A surface that mixes exposed hydrocarbon with charged side chains poses a double problem: a binder must cover the greasy part while leaving each nearby charge either a partner or access to water. The target here, a right-handed parallel beta-helix repeat-containing protein from Haladaptatus, offers such a site, with leucines and a phenylalanine among arginines, acids and small polar residues. The binder is a nanobody. All structures and effects on binding are computed, not measured.

Target sequence, possibly one domain of the protein: MINASHVTVNGSGHTIKGRGVTDTTGVLVDNASGVSDVTIHSVRVVRWNRAIHVSNASSVTVRNVSAVRSTEGITVWNSSNVSIEHSRSARNLFGILVDNRSENVDYSTLHYYENQLNSTRGRGQVSS

Starting nanobody: QVQLVETGGGLVQAGGSLRLSCAASGRTSGINAMAWFRQAPGTEREFVALIKRDGSTIYADSVKGRFVISRDNDKNMAYLQMNSLKSEDTAIYYCGAIYFDEDDDDEDSGPELYWGQGTQVTVSS

Backbone model:
């Protein structure tokens, strides 16, 4: 979990592999008070419920990453100025999922391969 | 390995309500999430709503505030309560199940998606 501002996470080309069970997240950027200025790069994130999840954040760069074989490849919730650069989303249910509260989300260089849905706009909600 | 049957479709006037049901059978212990999708003639299949095993939900923006997805894990059922229906909601609604086999240690396996046959919803005005 990345819950602090001014953080760079370099995966060094390594793979972070999950078990795909409910409520698992590979890379999480989130803080209820907000986080800003976060960079995540050079990592493969495989077989999670959420591979890469960005929430309540601003000025986030996701570069040279792969989100693979997950329920949600890349998700962006309630965030602004998010750039997903030279990255790949493959064999997920959702390739990328962006909610309406998020603004200025650029994923024009995100490459898709064999997702059930490449790009979806929606909003998450907890219910019981 | 998983079979899905939708029920509850039909004809309804704009502004009305309808409740869809989806029953899953087979190897249901591996179902991680259940979802609703829809497809109108001449369009691509559109995501509607998803509910995970823990009860958390995702809604498409086009239905937020009008539709409520729920599930009964003991009965392997998912439901879609559709309120304030509009003519744009006319489509075939498909139930989907996202399956991970929790007994399978194969690290190359990923989520599988199973679909029902669909149920027609028609909203007249």
């Amino acid at each position: 979990m990345i819950n602090a501002s001014h953080v760079t996470v370099n995966g060094s080309g390594h793979t972070i592999k999950g078990r795909g069970v409910t409520d698992t997240t590979g890379v999480l950027v989130d803080n209820a008070s907000g986080v800003s200025d976060v960079t995540i790069h050079s990592v493969r994130v495989v077989r999670w419920n959420r591979a890469i999840h960005v929430s309540n954040a601003s000025s986030v760069t996701v570069r040279n990453v792969s989100a693979v074989r997950s329920t949600e490849g890349i998700t962006v919730w309630n965030s602004s100025n998010v750039s997903i650069e030279h990255s790949r989303s493959a064999r997920n249910l959702f390739g990328i999922l962006v909610d309406n509260r998020s603004e200025n989300v650029d994923y024009s260089t995100l490459h898709y391969y064999e997702n059930q849905l490449n790009s979806t706009r929606g909003r998450g909600q907890v219910s019981s | 390995q998983v079979q899905l049957v939708e029920t509850g479709g039909g004809l309804v006037q704009a502004g009305g309500s309808l409740r869809l049901s989806c029953a899953a059978s087979g190897r249901t212990s591996g179902i991680n999430a259940m979802a609703w999708f829809r497809q109108a003639p001449g369009t691509e299949r559109e995501f509607v709503a998803l509910i995970k095993r823990d009860g958390s939900t995702i809604y498409a923006d086009s239905v937020k505030g009008r539709f409520v997805i729920s599930r009964d894990n003991d009965k392997n059922m998912a439901y879609l309560q559709m309120n304030s229906l509009k003519s744009e909601d006319t489509a075939i609604y498909y139930c989907g199940a996202i399956y991970f086999d929790e007994d399978d240690d194969d690290e190359d396996s990923g989520p599988e998606l199973y679909w029902g046959q669909g149920t027609q919803v028609t909203v007249s005005s």

Residues are numbered sequentially along each chain, not by an antibody scheme. Each round modifies the baseline, the best design so far.

Round 1 makes F100S+D108S in the binder's CDR3 loop. F100 rests against target G20, while D108 only grazes target R69. The pair, placed in the baseline, seems unfavorable to predicted binding. The variant has no reliable docking geometry. Serine may be too small to cover the backbone exposed at a glycine, but the two substitutions cannot be judged separately, and neither is kept.

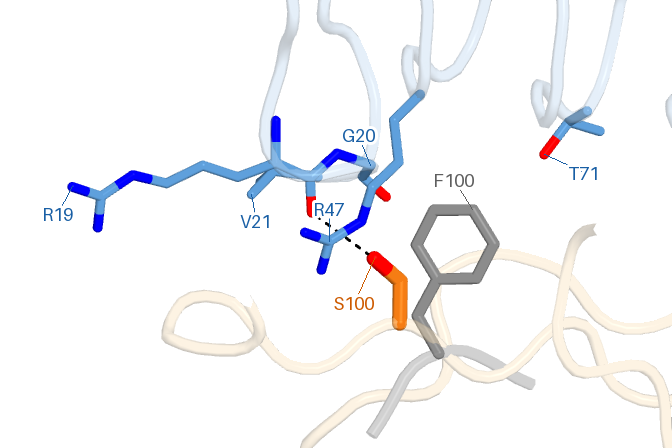
F100S near target R19, G20, V21, R47 and T71, with the old side chain gray, the new one orange and target residues blue. In every panel, a dashed line is a polar contact in that particular model; the discussion ignores those that don't recur across predictions.

Round 2 makes L50F+S109R. In CDR2, L50 lies against target F94; in CDR3, S109 hydrogen-bonds to target R47 and, through its backbone, to R69. Applied to the baseline, the pair is predicted to disfavor binding and is dropped. No dependable complex emerges. A larger ring could crowd the hydrophobic contact, or the added positive charge could repel the target's arginines.

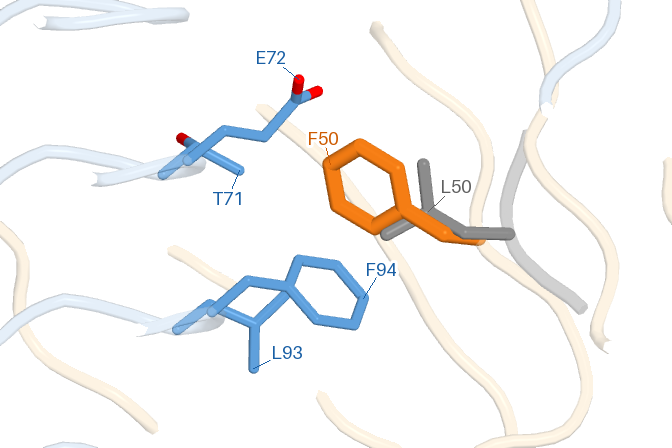
L50F beside target T71, E72, L93 and F94.

Round 3 makes S109R alone, replacing the same serine that bonds to target R47 and R69. The calculations indicate that it is neutral toward complex formation, and the baseline stands. The new arginine merely brushes those residues, so the serine's hydrogen bonds appear dispensable. This points to L50F, alone or in combination, as the likelier difficulty in round 2.

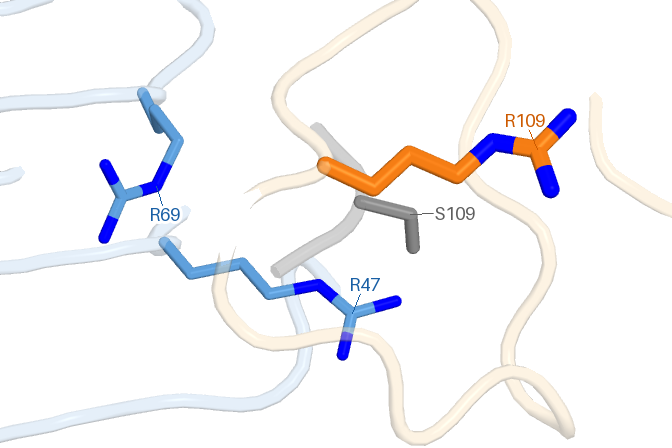
S109R with target R47 and R69.

Round 4 makes K52L+F100M. K52, in CDR2, forms a salt bridge with target E72 but sits near the like charge of target R50; binder F100 covers target G20. With both replaced, modelled binding drops, and the pair is discarded. The nanobody cannot be placed with confidence. Leucine offers E72 no polar partner and methionine lacks a flat ring, so either could contribute.

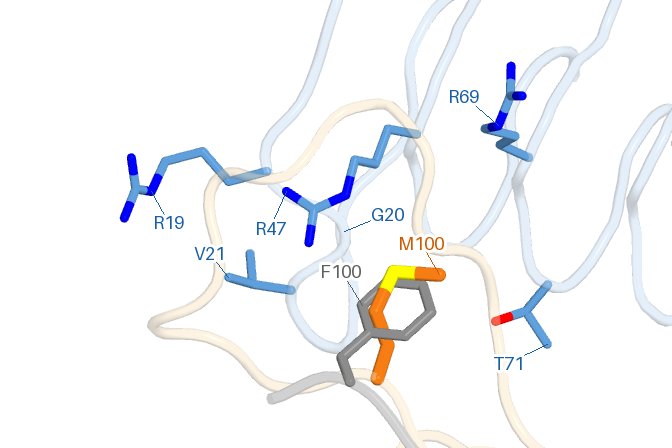
F100M among target R19, G20, V21, R47, R69 and T71.

Round 5 makes L50V+Y59L in CDR2, where L50 touches target F94 and Y59 shares a backbone hydrogen bond with target R123. In the model, the combination appears unfavorable to binding and is set aside. Its bound position is uncertain. Valine may fall short of F94, whereas a backbone bond need not depend on the side chain, although this round isolates neither effect.

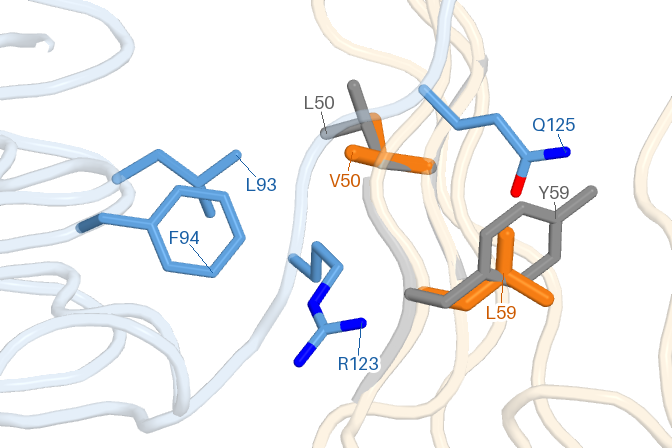
Y59L and L50V, laid onto the earlier design's pose, with target L93, F94, R123 and Q125.

Round 6 makes N32H in CDR1. The asparagine hydrogen-bonds to target T22 and the backbone of target G20. Applied to the baseline, the substitution is computed to be binding-neutral and is not retained. Histidine lies against target V21 and T22 and bonds to both the side chain and backbone of T22, apparently exchanging one set of polar contacts for another of similar worth.

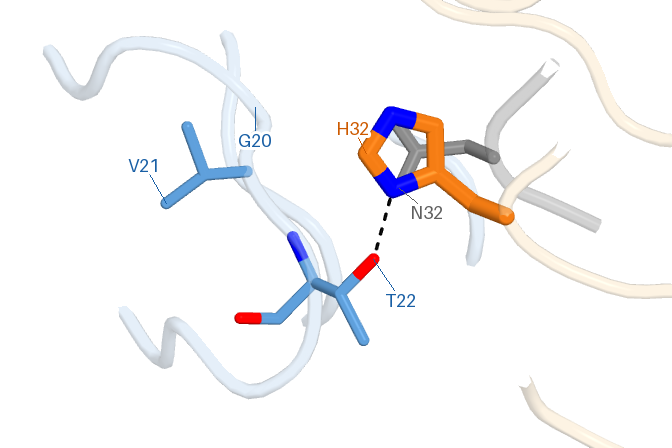
N32H beside target G20, V21 and T22.

Round 7 makes E107D+S109Y in CDR3. E107 scarcely reaches target K17, and S109 bonds to target R47 and R69. Calculations show little effect on complex formation, so the baseline is unchanged. Both new residues bond to R69 through their backbones, while binder I58 gains contact with target E72 and binder F100 with target R47. These additions may merely offset the lost serine bond.

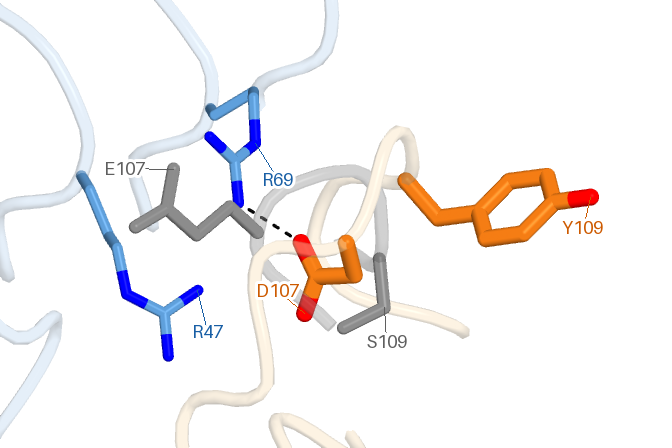
E107D and S109Y near target R47 and R69, with the old binder laid onto the new pose.

Round 8 makes I58Q in CDR2, replacing an isoleucine that nestles against target L97. Binding falls, according to the model, and isoleucine stays. No trustworthy pose is available to inspect, but here a single substitution is responsible. A polar amide probably pays to shed its water against a leucine that offers no hydrogen bond in return.

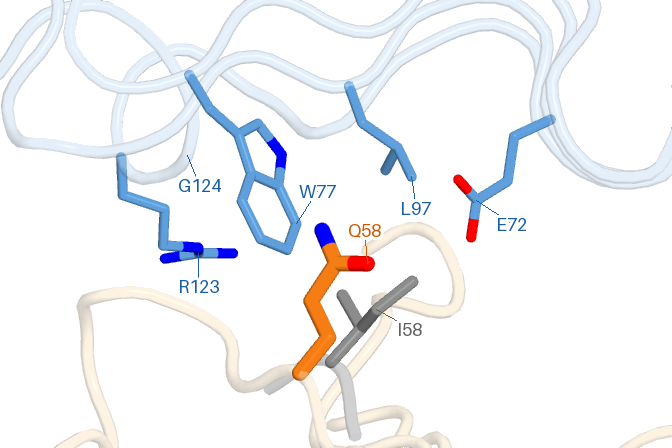
I58Q among target E72, W77, L97, R123 and G124.

Round 9 makes D108Y in CDR3, where the aspartate has only a glancing contact with target R69. The substitution seems favorable to predicted binding and enters the baseline. Y108 lies against target R91 and bonds to it through its own backbone; a broad aromatic ring plausibly suits arginine's long, flat-ended side chain.

Contacts also shift elsewhere. Binder I58 reaches target E72 and F94, and the backbone of binder D106 bonds to target R69, while binder S109, P111 and L113 lose contacts with target R47, R69 and Q116, respectively. The benefit may therefore come partly from a resettled interface.

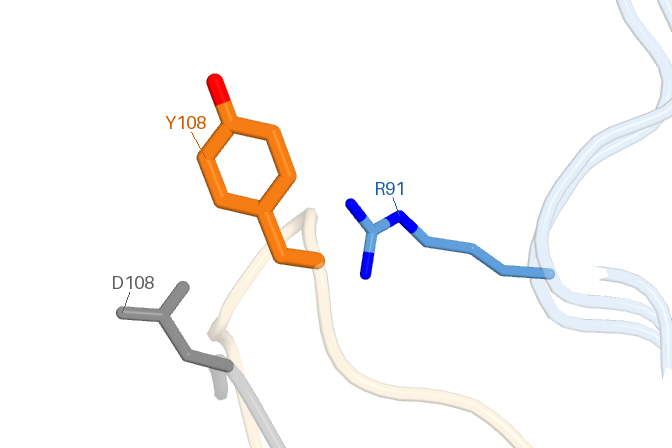
D108Y beside target R91, with the old binder laid onto the new pose.

Round 10 makes K52Y. In this baseline the lysine touches and hydrogen-bonds to target N49, forms its salt bridge with target E72 and remains close to target R50. The substitution is predicted to favor binding and is carried forward. Tyrosine sits against target N49 and T71 and hydrogen-bonds to E72, probably satisfying the acid without bringing a positive charge near R50.

Elsewhere, binder N32 gains contacts with target T22 and N49, and binder F100 with target G20. Binder I58, D61 and D106 give up contacts with target E72, N100 and R69, respectively.

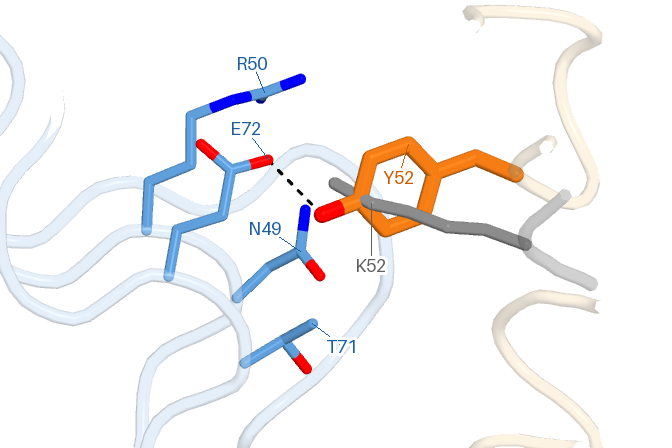
K52Y with target N49, R50, T71 and E72.

Round 11 makes S56P in CDR2. The serine touches target V126 and bonds to the backbone of target S127. The calculations find proline neutral toward complex formation, and it is not adopted. It only skims target R50, Q125 and S127, while binder N32 trades its bonds to target T22 and N49 for one to the G20 backbone. The serine's contacts seem to contribute little, or proline's rigidity may compensate for them.

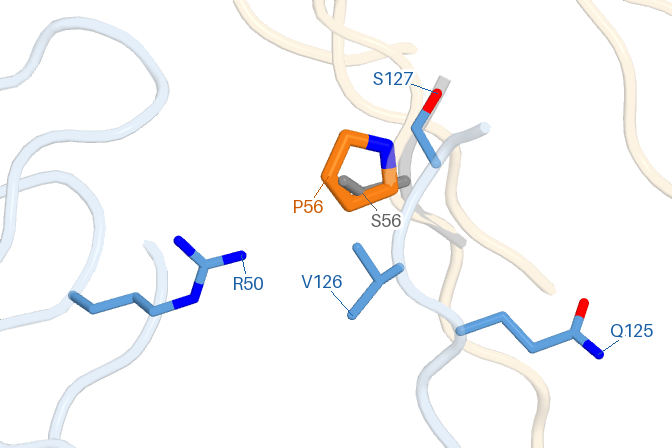
S56P near target R50, Q125, V126 and S127.

Round 12 makes Y59S+E107D. Y59 pairs its backbone with that of target R123, and E107 lightly brushes target K17, V46, R47 and R69. Modelled binding rises, and both substitutions join the baseline. S59 preserves the backbone bond, while D107 has no persistent target contact.

In the binder's framework, D61 gains a salt bridge with target R121 and contact with target N100, and in CDR2, I58 returns to target E72. Binder N32 loses contacts with target T22 and N49, and binder D104 its backbone bond to target R47. The benefit looks indirect, and neither substitution can be credited alone.

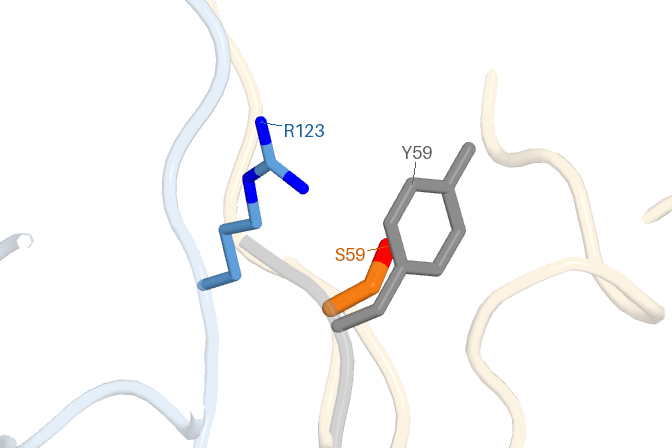
Y59S beside target R123.

Round 13 makes D101Q in CDR3, at a residue whose backbone bonds to target R47. The change appears inconsequential for predicted binding, and aspartate remains. Glutamine keeps the same bond, as expected for a main-chain interaction. Binder D106 loses a salt bridge with target K17 at no evident net cost.

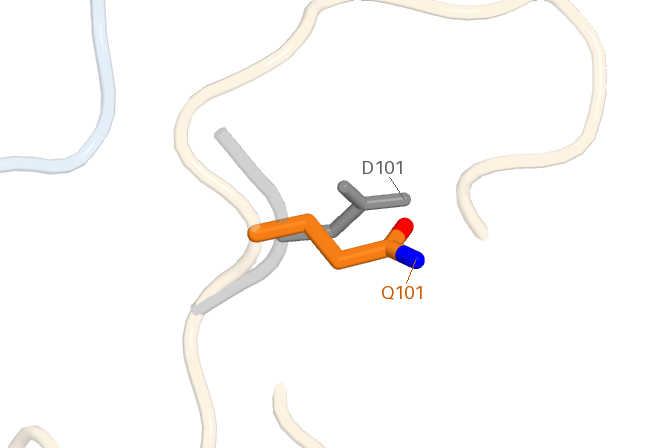
D101Q, with no target residue close enough to be drawn.

Round 14 makes Y52L. The tyrosine now rests on target T22 and T71 and hydrogen-bonds to target E72. Applied to the baseline, leucine is predicted to disfavor binding strongly and is rejected. The model finds no convincing bound arrangement. Leucine lacks both the ring and the hydroxyl, so it probably sacrifices packing and the bond to E72 together.

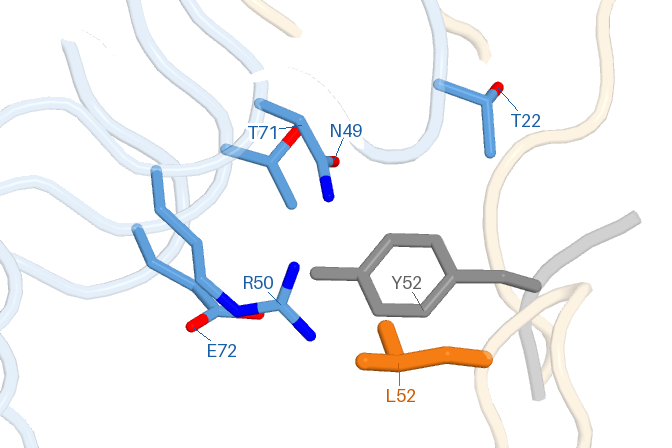
Y52L among target T22, N49, R50, T71 and E72.

Round 15 makes Y52F, removing only the hydroxyl from the residue that contacts target T22, T71 and E72. The calculations indicate that this disfavors complex formation, though less than leucine does, and tyrosine stays. Phenylalanine retains only the T71 contact. Binder L50 also parts from target F94, and binder D61 and D106 lose their salt bridges to target R121 and K17. Together, the variants suggest that both ring and hydroxyl matter.

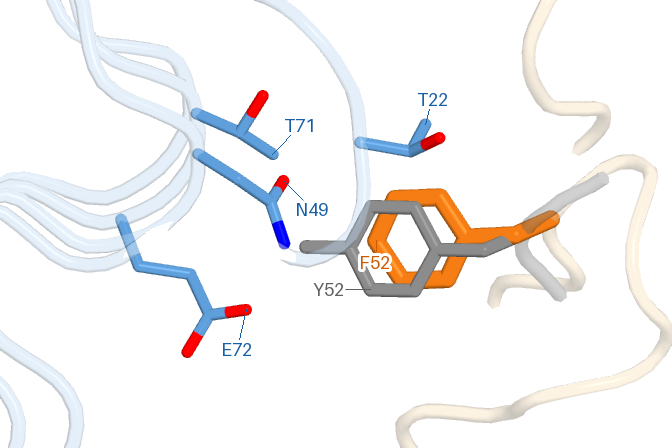
Y52F with target T22, N49, T71 and E72.

The best design overall is the baseline from round 12, carrying K52Y+Y59S+E107D+D108Y. Its predicted binding is far better than that of the starting nanobody, although confidence in the modelled interface is only moderate.

Final nanobody: QVQLVETGGGLVQAGGSLRLSCAASGRTSGINAMAWFRQAPGTEREFVALIYRDGSTISADSVKGRFVISRDNDKNMAYLQMNSLKSEDTAIYYCGAIYFDEDDDDDYSGPELYWGQGTQVTVSS

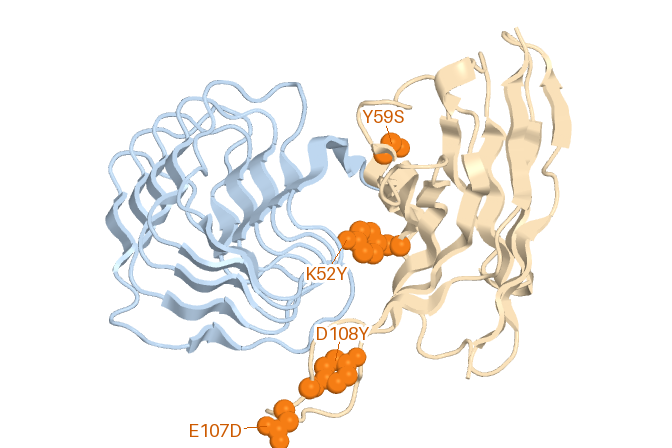
The whole final complex, with the target pale blue, the binder pale orange and side chains that differ from the start shown as orange spheres.

The predictions favor a binder that covers this target's hydrophobic patch with nonpolar side chains. Binder L50 and I58 meet target F94, and I58 also meets L97. They are joined by binder F37, F47 and I98, which are present throughout but untested. Glutamine is disfavored at position 58, and paired substitutions give weaker grounds for leaving L50 and F100 alone.

At the polar border, the preferred residue at binder position 52 is tyrosine, an uncharged ring that can donate a hydrogen bond to target E72; purely hydrophobic replacements are best avoided. Position 108 favors tyrosine over aspartate beside the target's arginines, with R69 its partner in the final model. Binder T57 and S59 pair with the target's backbone at Q125 and R123, and a small side chain suffices at 59. Acids at binder positions 61, 104 and 106 complement target R121 and K17, though their worth is not tested directly. The substitutions tried at binder positions 32, 56, 101 and 109 offer no predicted gain.